The target is an HTH luxR-type domain-containing protein from Alteromonadaceae.

Target sequence: MSTVNDNSTEKCVSALSKREHQVMEYVVMGLSNKLIARELFLTERTIKFHCSNIYRKLCIKNRASLALFAKQSGLITGAERAA

Starting minibinder: SRFRREAREALEELFRFARRNGLSPSEVLERYYEMRDRMASSKRQKYQMGDILEPLFEAYLDQ

Backbone model:
């Protein structure tokens, strides 16, 4: 009965915009901001802006913490390899 | 090209509207994505709009 954080985690992830969710998925896959920008037809500055919002909304500090958060929350759905 | 000119005009108008109305950068990007969904039908056009967006959004973030 210590699953309270599961519901809170899902609520935090659902607070992300559609674009923020796409960016988060690529960050978790290990893509650099440059590559993410290319994939989404954006710029690195715009990707940095989305990442800042993601970190704030998920209450985490940085890219490494996001990867850990995704692993612990089960957000990684594929067997993708980081380049 | 005609697409690049129309996109530039639309994006410049978006940023004038945003400054006049005090939109947050997030609100500006949401309107940008809606505009891109309406106007761009190819990867090339999406890249062209991103190229136009970049300096406008940079200036908006720095103010």
């Amino acid at each position: 009965m210590s699953t309270v954080n599961d519901n809170s985690t899902e609520k935090c992830v659902s607070a992300l915009s559609k674009r923020e969710h796409q960016v988060m998925e690529y960050v978790v896959m290990g893509l650099s901001n440059k590559l993410i920008a290319r994939e989404l037809f954006l710029t690195e500055r715009t990707i940095k802006f989305h990442c800042s919002n993601i970190y704030r909304k998920l209450c985490i500090k940085n890219r490494a913490s996001l990867a850990l958060f995704a692993k612990q929350s089960g957000l990684i759905t594929g067997a993708e390899r980081a380049a | 090209s005609r697409f690049r000119r129309e996109a530039r005009e639309a994006l410049e108008e978006l940023f004038r509207f945003a400054r006049r109305n005090g939109l947050s950068p997030s609100e500006v990007l949401e309107r940008y994505y809606e505009m891109r969904d309406r106007m761009a039908s190819s990867k090339r056009q999406k890249y062209q709009m991103g190229d136009i967006l970049e300096p406008l959004f940079e200036a908006y973030l720095d103010q």

All structures and binding effects here are computed estimates that only experiments could confirm.

## Round 1: L29A

Leu29, on binder helix 2, rests against the target's Thr46 and Phe49. Assuming the binder acquires L29A, the complex is predicted to be less stable, so the starting design remains the incumbent. The variant has no reliably placed binding mode. Alanine is probably too short to cover the surface that leucine buries.

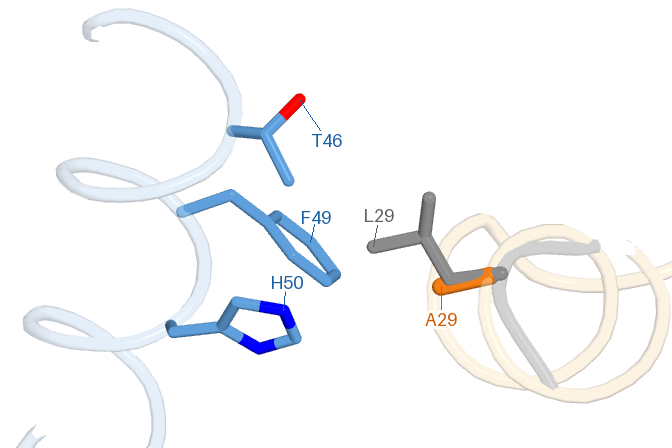
L29A laid onto the earlier pose, with the old side chain gray, the new one orange, and target Thr46, Phe49 and His50 blue. Each close-up shows one of several predicted models, with close polar atoms joined by dashes; the text counts only contacts that most of the models share.

## Round 2: Y33R

Tyr33, also on binder helix 2, contacts target Arg19, Leu42 and His50 and hydrogen-bonds to that histidine. Predicted affinity for Y33R is lower than the incumbent's. Its position on the target is uncertain, but losing the ring and bringing a positive charge near target Arg19 are both plausible costs.

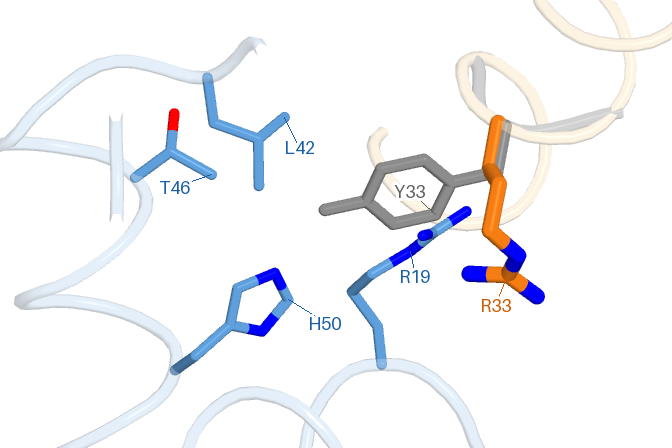
Y33R laid onto the earlier pose, with target Arg19, Leu42, Thr46 and His50.

## Round 3: P25M

Binder Pro25 sits in helix 2 against target Phe49. With P25M in place, predicted binding falls. No dependable pose emerges; perhaps the compact proline ring fits the aromatic face better than a long, flexible methionine.

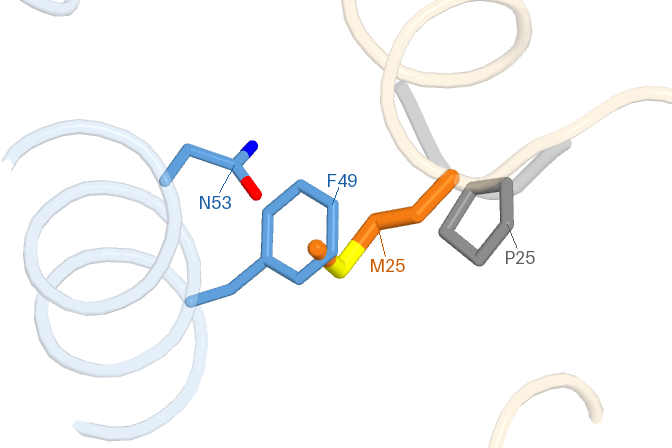
P25M laid onto the earlier pose, beside target Phe49 and Asn53.

## Round 4: Y47K

Tyr47, on binder helix 3, leans on target Phe41 and hydrogen-bonds to the backbone of target Arg38. The predicted call on Y47K is that it greatly enhances binding, and this becomes the incumbent. Lys47 loses the hydrogen bond and only grazes Phe41, so the contacts don't explain the gain. One possibility is that the bulky tyrosine hinders the seating of its neighbours.

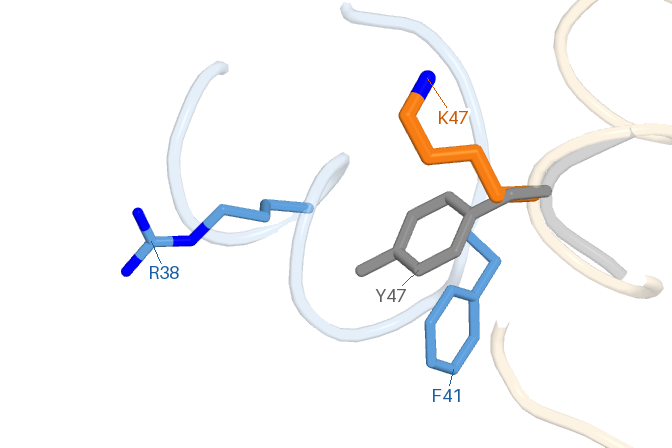
Y47K with target Arg38 and Phe41.

## Round 5: S26E/R36K

On binder helix 2, Ser26 hydrogen-bonds to target Asn53, while Arg36 bonds to the backbone of target Leu40 and Phe41, close to the like charge of target Arg19. Modelled against the target, S26E/R36K shows a large loss in affinity. The pair cannot be placed with confidence. Glutamate may be too large, or lysine may fail to reproduce arginine's backbone bonds, but the effects can't be separated.

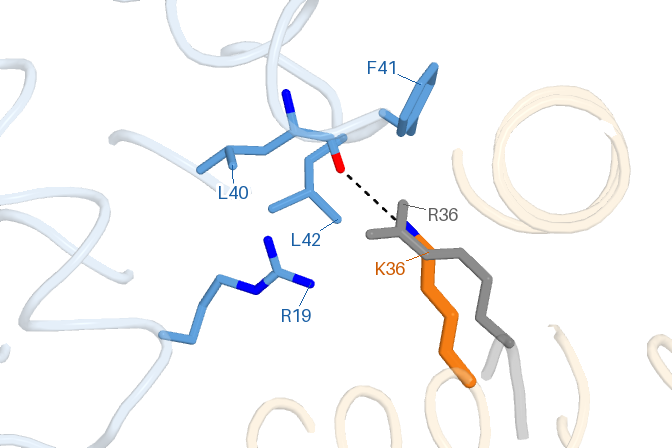
R36K with target Arg19, Leu40, Phe41 and Leu42.

## Round 6: S26N

Here binder Ser26, the partner of target Asn53, changes alone. If the binder takes S26N, the complex is expected to be far less stable. Asn26 keeps the hydrogen bond and also touches target Phe49, so the contacts offer no clear reason. The larger amide may simply fit awkwardly.

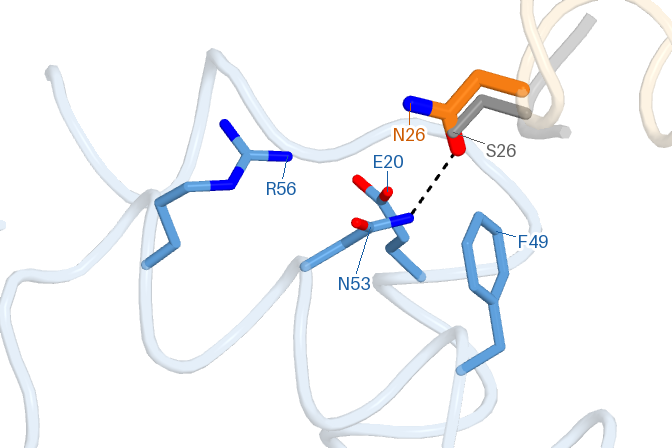
S26N with target Glu20, Phe49, Asn53 and Arg56.

## Round 7: K43I/F57Y

On binder helix 3, Lys43 lies against target Phe41 and Phe57 against target Phe49. Compared with the incumbent, K43I/F57Y has much lower computed affinity. Its binding geometry is unresolved. Either the branched isoleucine or the added hydroxyl could disturb packing against these rings.

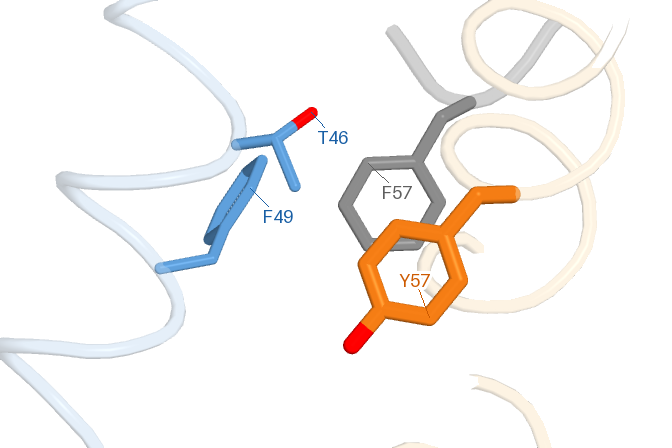
F57Y with target Thr46 and Phe49.

## Round 8: E30L

Glu30, on binder helix 2, only brushes target Ser17. With E30L in place, modelled binding falls sharply. There is no trustworthy pose, and so faint an original contact doesn't account for the loss. Leucine may be poorly suited to a polar edge of the interface.

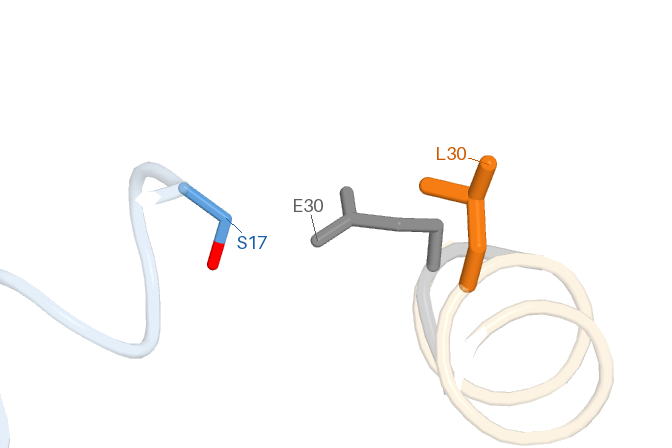
E30L beside target Ser17.

## Round 9: L29N

This mutation puts a polar amide where binder Leu29 meets target Thr46 and Phe49. The prediction for L29N is that it greatly reduces binding. As with alanine, the binder finds no convincing placement. Together, the two results suggest this site needs both bulk and hydrophobic character.

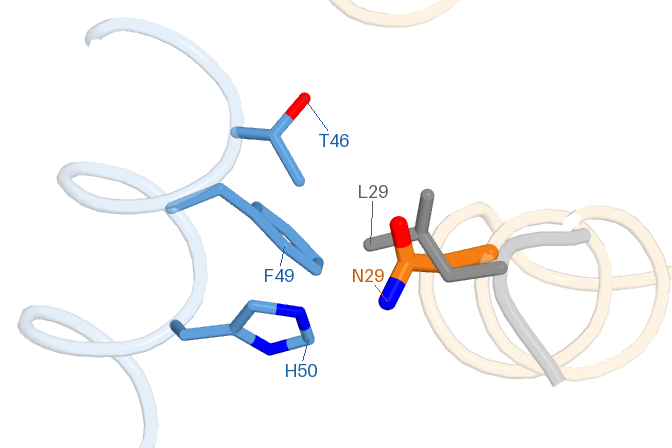
L29N laid onto the earlier pose, with target Thr46, Phe49 and His50.

## Round 10: K46L

Lys46, on binder helix 3, rests on target Phe41. Against the target, K46L shows a predicted gain in affinity, and it joins Y47K in the incumbent. Leu46 contacts the same ring. It likely offers a better nonpolar surface without holding a charge next to the phenylalanine.

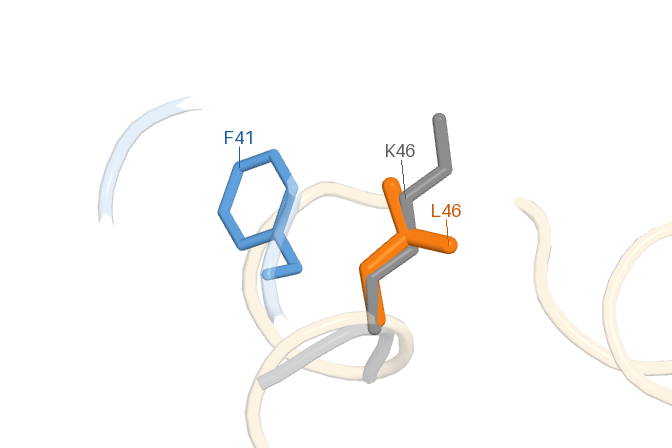
K46L beside target Phe41.

## Round 11: Y33D/L53W

Binder Tyr33 sits among target Arg19, Leu42 and His50, while Leu53, on binder helix 3, just reaches target Leu42 and Thr46. Assuming Y33D/L53W, the modelled complex is far less stable. No clear binding mode remains. Aspartate gives up the aromatic packing and tryptophan may crowd the interface; either could be responsible.

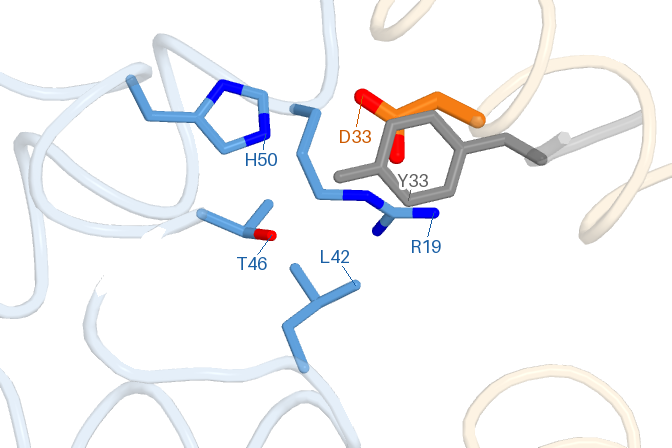
Y33D with target Arg19, Leu42, Thr46 and His50.

## Round 12: Y33L/R36W

This pair replaces two hydrogen-bonding binder residues: Tyr33, which bonds to target His50, and Arg36, which bonds to the target backbone at Leu40 and Phe41. Predicted affinity for Y33L/R36W is far below the incumbent's. The pose is uncertain. Any relief of repulsion from target Arg19 seems outweighed, possibly by the loss of those bonds.

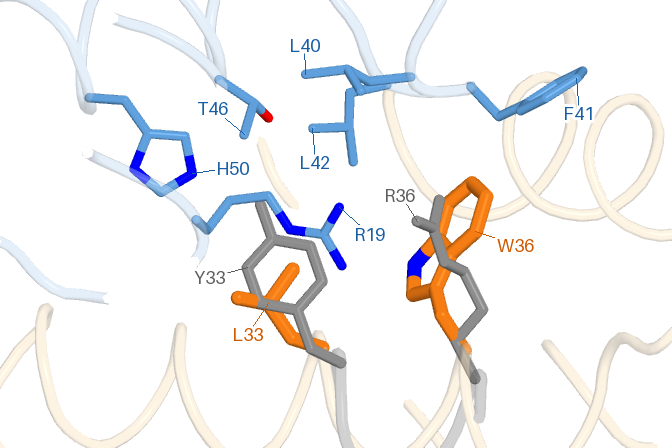
Y33L/R36W laid onto the earlier pose, with target Arg19, Leu40, Phe41, Leu42 and His50.

## Round 13: L46M

Binder Leu46 lies against target Phe41. With L46M in place, computed binding falls, so leucine stays. Met46 still touches the ring, which leaves the contacts uninformative. Methionine's extra flexibility may make it costlier to hold in place.

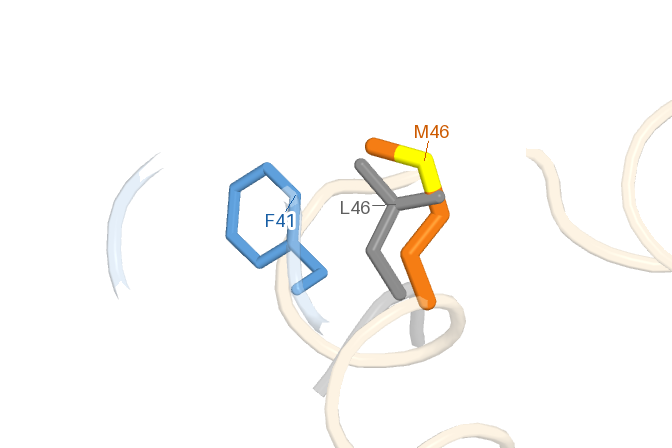
L46M beside target Phe41.

## Round 14: G50L

Gly50, on binder helix 3, makes only glancing contact with target Phe41 and Thr43. The predicted call on G50L is much weaker binding, and it is not kept. Leu50 packs against target Phe41 and Leu42, which looks favorable and doesn't explain the drop. The added bulk might strain the fit elsewhere.

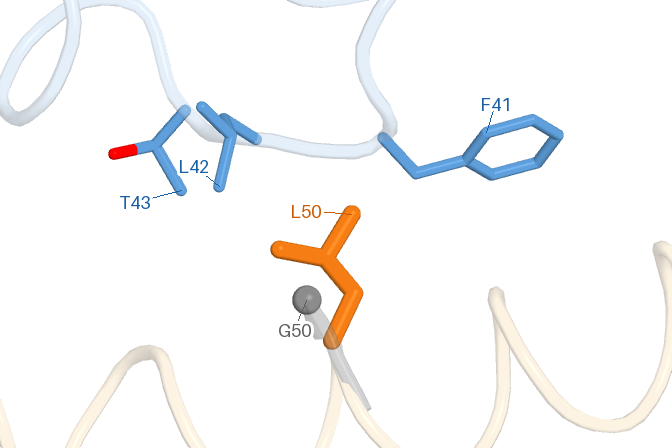
G50L with target Phe41, Leu42 and Thr43.

## Round 15: S26N

S26N returns on the Y47K/K46L incumbent, where binder Ser26 touches target Phe49 and bonds to target Asn53. Modelled against the target, it shows a loss in affinity, though a milder one than in round 6. Asn26 retains both interactions, again hinting that size or geometry matters beyond having a hydrogen bond.

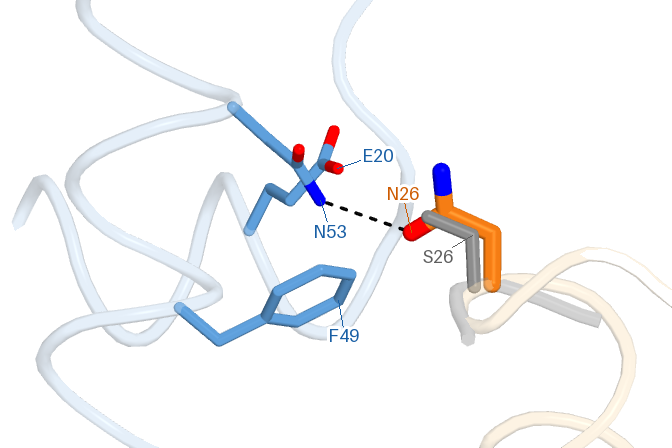
S26N with target Glu20, Phe49 and Asn53.

## Round 16: Y33M

Methionine replaces the binder's Tyr33 ring beside target Arg19, Leu42 and His50. Should the binder acquire Y33M, the complex is predicted to be far less stable. It has no well-defined pose. Hydrophobicity alone appears insufficient, since methionine has neither the flat ring nor the hydroxyl.

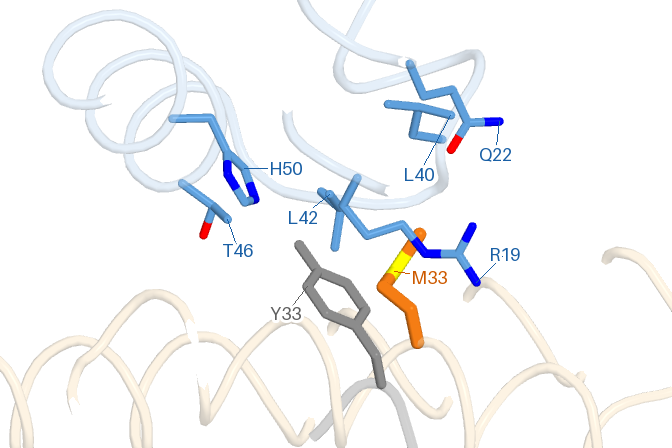
Y33M with target Arg19, Gln22, Leu40, Leu42, Thr46 and His50.

## Round 17: Y33H

Histidine brings a different ring to binder position 33, where tyrosine packs against and bonds to target His50. Expected affinity for Y33H is much lower than the incumbent's. Its placement is again unreliable. Histidine can hydrogen-bond, but is probably too short and polar to match tyrosine's reach and packing.

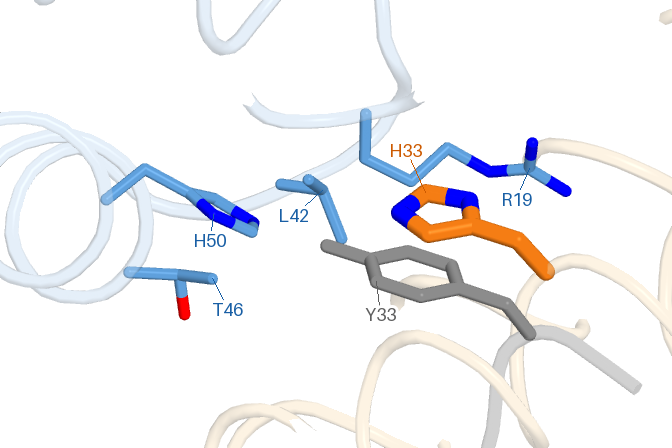
Y33H with target Arg19, Leu42, Thr46 and His50.

## Round 18: K43Y

Binder Lys43 lies along target Phe41. With K43Y in place, predicted binding drops steeply. No credible pose shows the two rings pairing. A slender, flexible chain or its charge may matter here, which would also fit round 7.

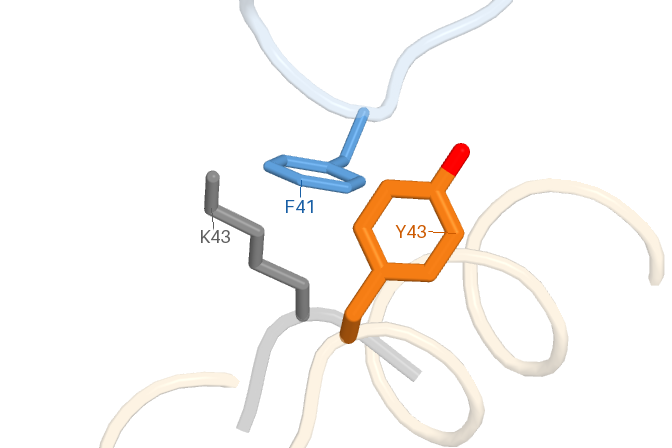
K43Y beside target Phe41.

## Round 19: G50L/E58D

On binder helix 3, Gly50 skims target Phe41 and Thr43, while Glu58 packs against target Arg45 and forms a salt bridge with it. The prediction for G50L/E58D is that it enhances binding, and both mutations enter the incumbent.

Leu50 contacts target Phe41 and Leu42, and Asp58 keeps the salt bridge without the packing. Elsewhere, binder Asp62 gains a salt bridge to Arg45, and binder Phe57 leaves target Phe49. Since G50L alone fares much worse on the same background, the shorter acid may let helix 3 settle in a way that accommodates leucine. E58D is never tried alone, so its independent effect is unknown.

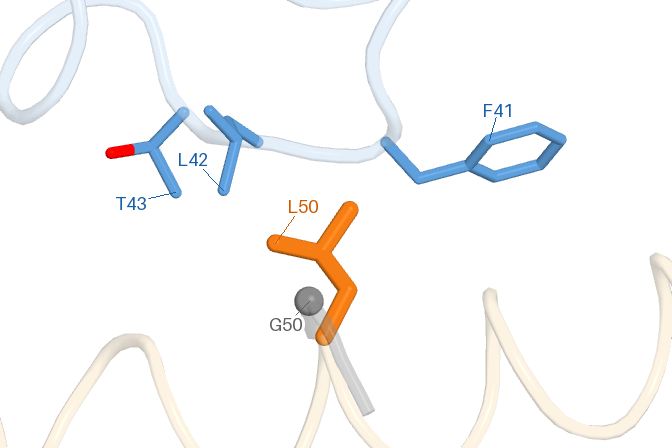
G50L with target Phe41, Leu42 and Thr43.

## What the target wants

The best design carries K46L/Y47K/G50L/E58D. It is predicted to bind far better than the start, with a confidently modelled interface.

Final sequence: SRFRREAREALEELFRFARRNGLSPSEVLERYYEMRDRMASSKRQLKQMLDILEPLFDAYLDQ

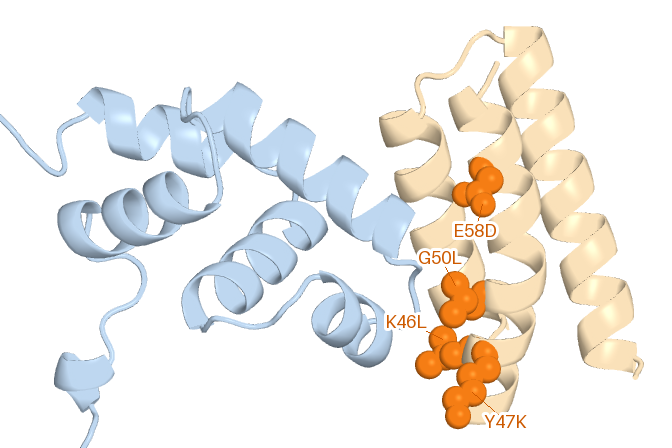
The whole final complex, with the target pale blue, the binder pale orange, and side chains that differ from the start as orange spheres.

On binder helix 2, the predictions favor keeping the original residues. Compact Pro25, small polar Ser26 and hydrophobic Leu29 gather around target Phe49, with the serine bonding to target Asn53. Position 33 favors tyrosine, whose ring and hydrogen bond to target His50 seem hard to replace. Arg36 holds the target's loop backbone despite the nearby Arg19, although it is only ever changed alongside another mutation.

The predicted gains come from binder helix 3. Around target Phe41, they favor lysine at 43, leucine at 46 and lysine over tyrosine at 47. Leucine at 50 is favored only together with Asp58. Further along, binder Glu54 rests on target Thr43, the acids Asp58 and Asp62 pair with target Arg45, and Leu61 covers target Arg45 and Phe49.

The predictions argue against enlarging binder positions 25 or 26, making 29 small or polar, putting leucine at 30, replacing Tyr33, or placing tyrosine at 43. They also argue against judging a mutation by added contacts alone: a new contact can accompany weaker predicted binding, and the same side chain can fare differently when another position changes.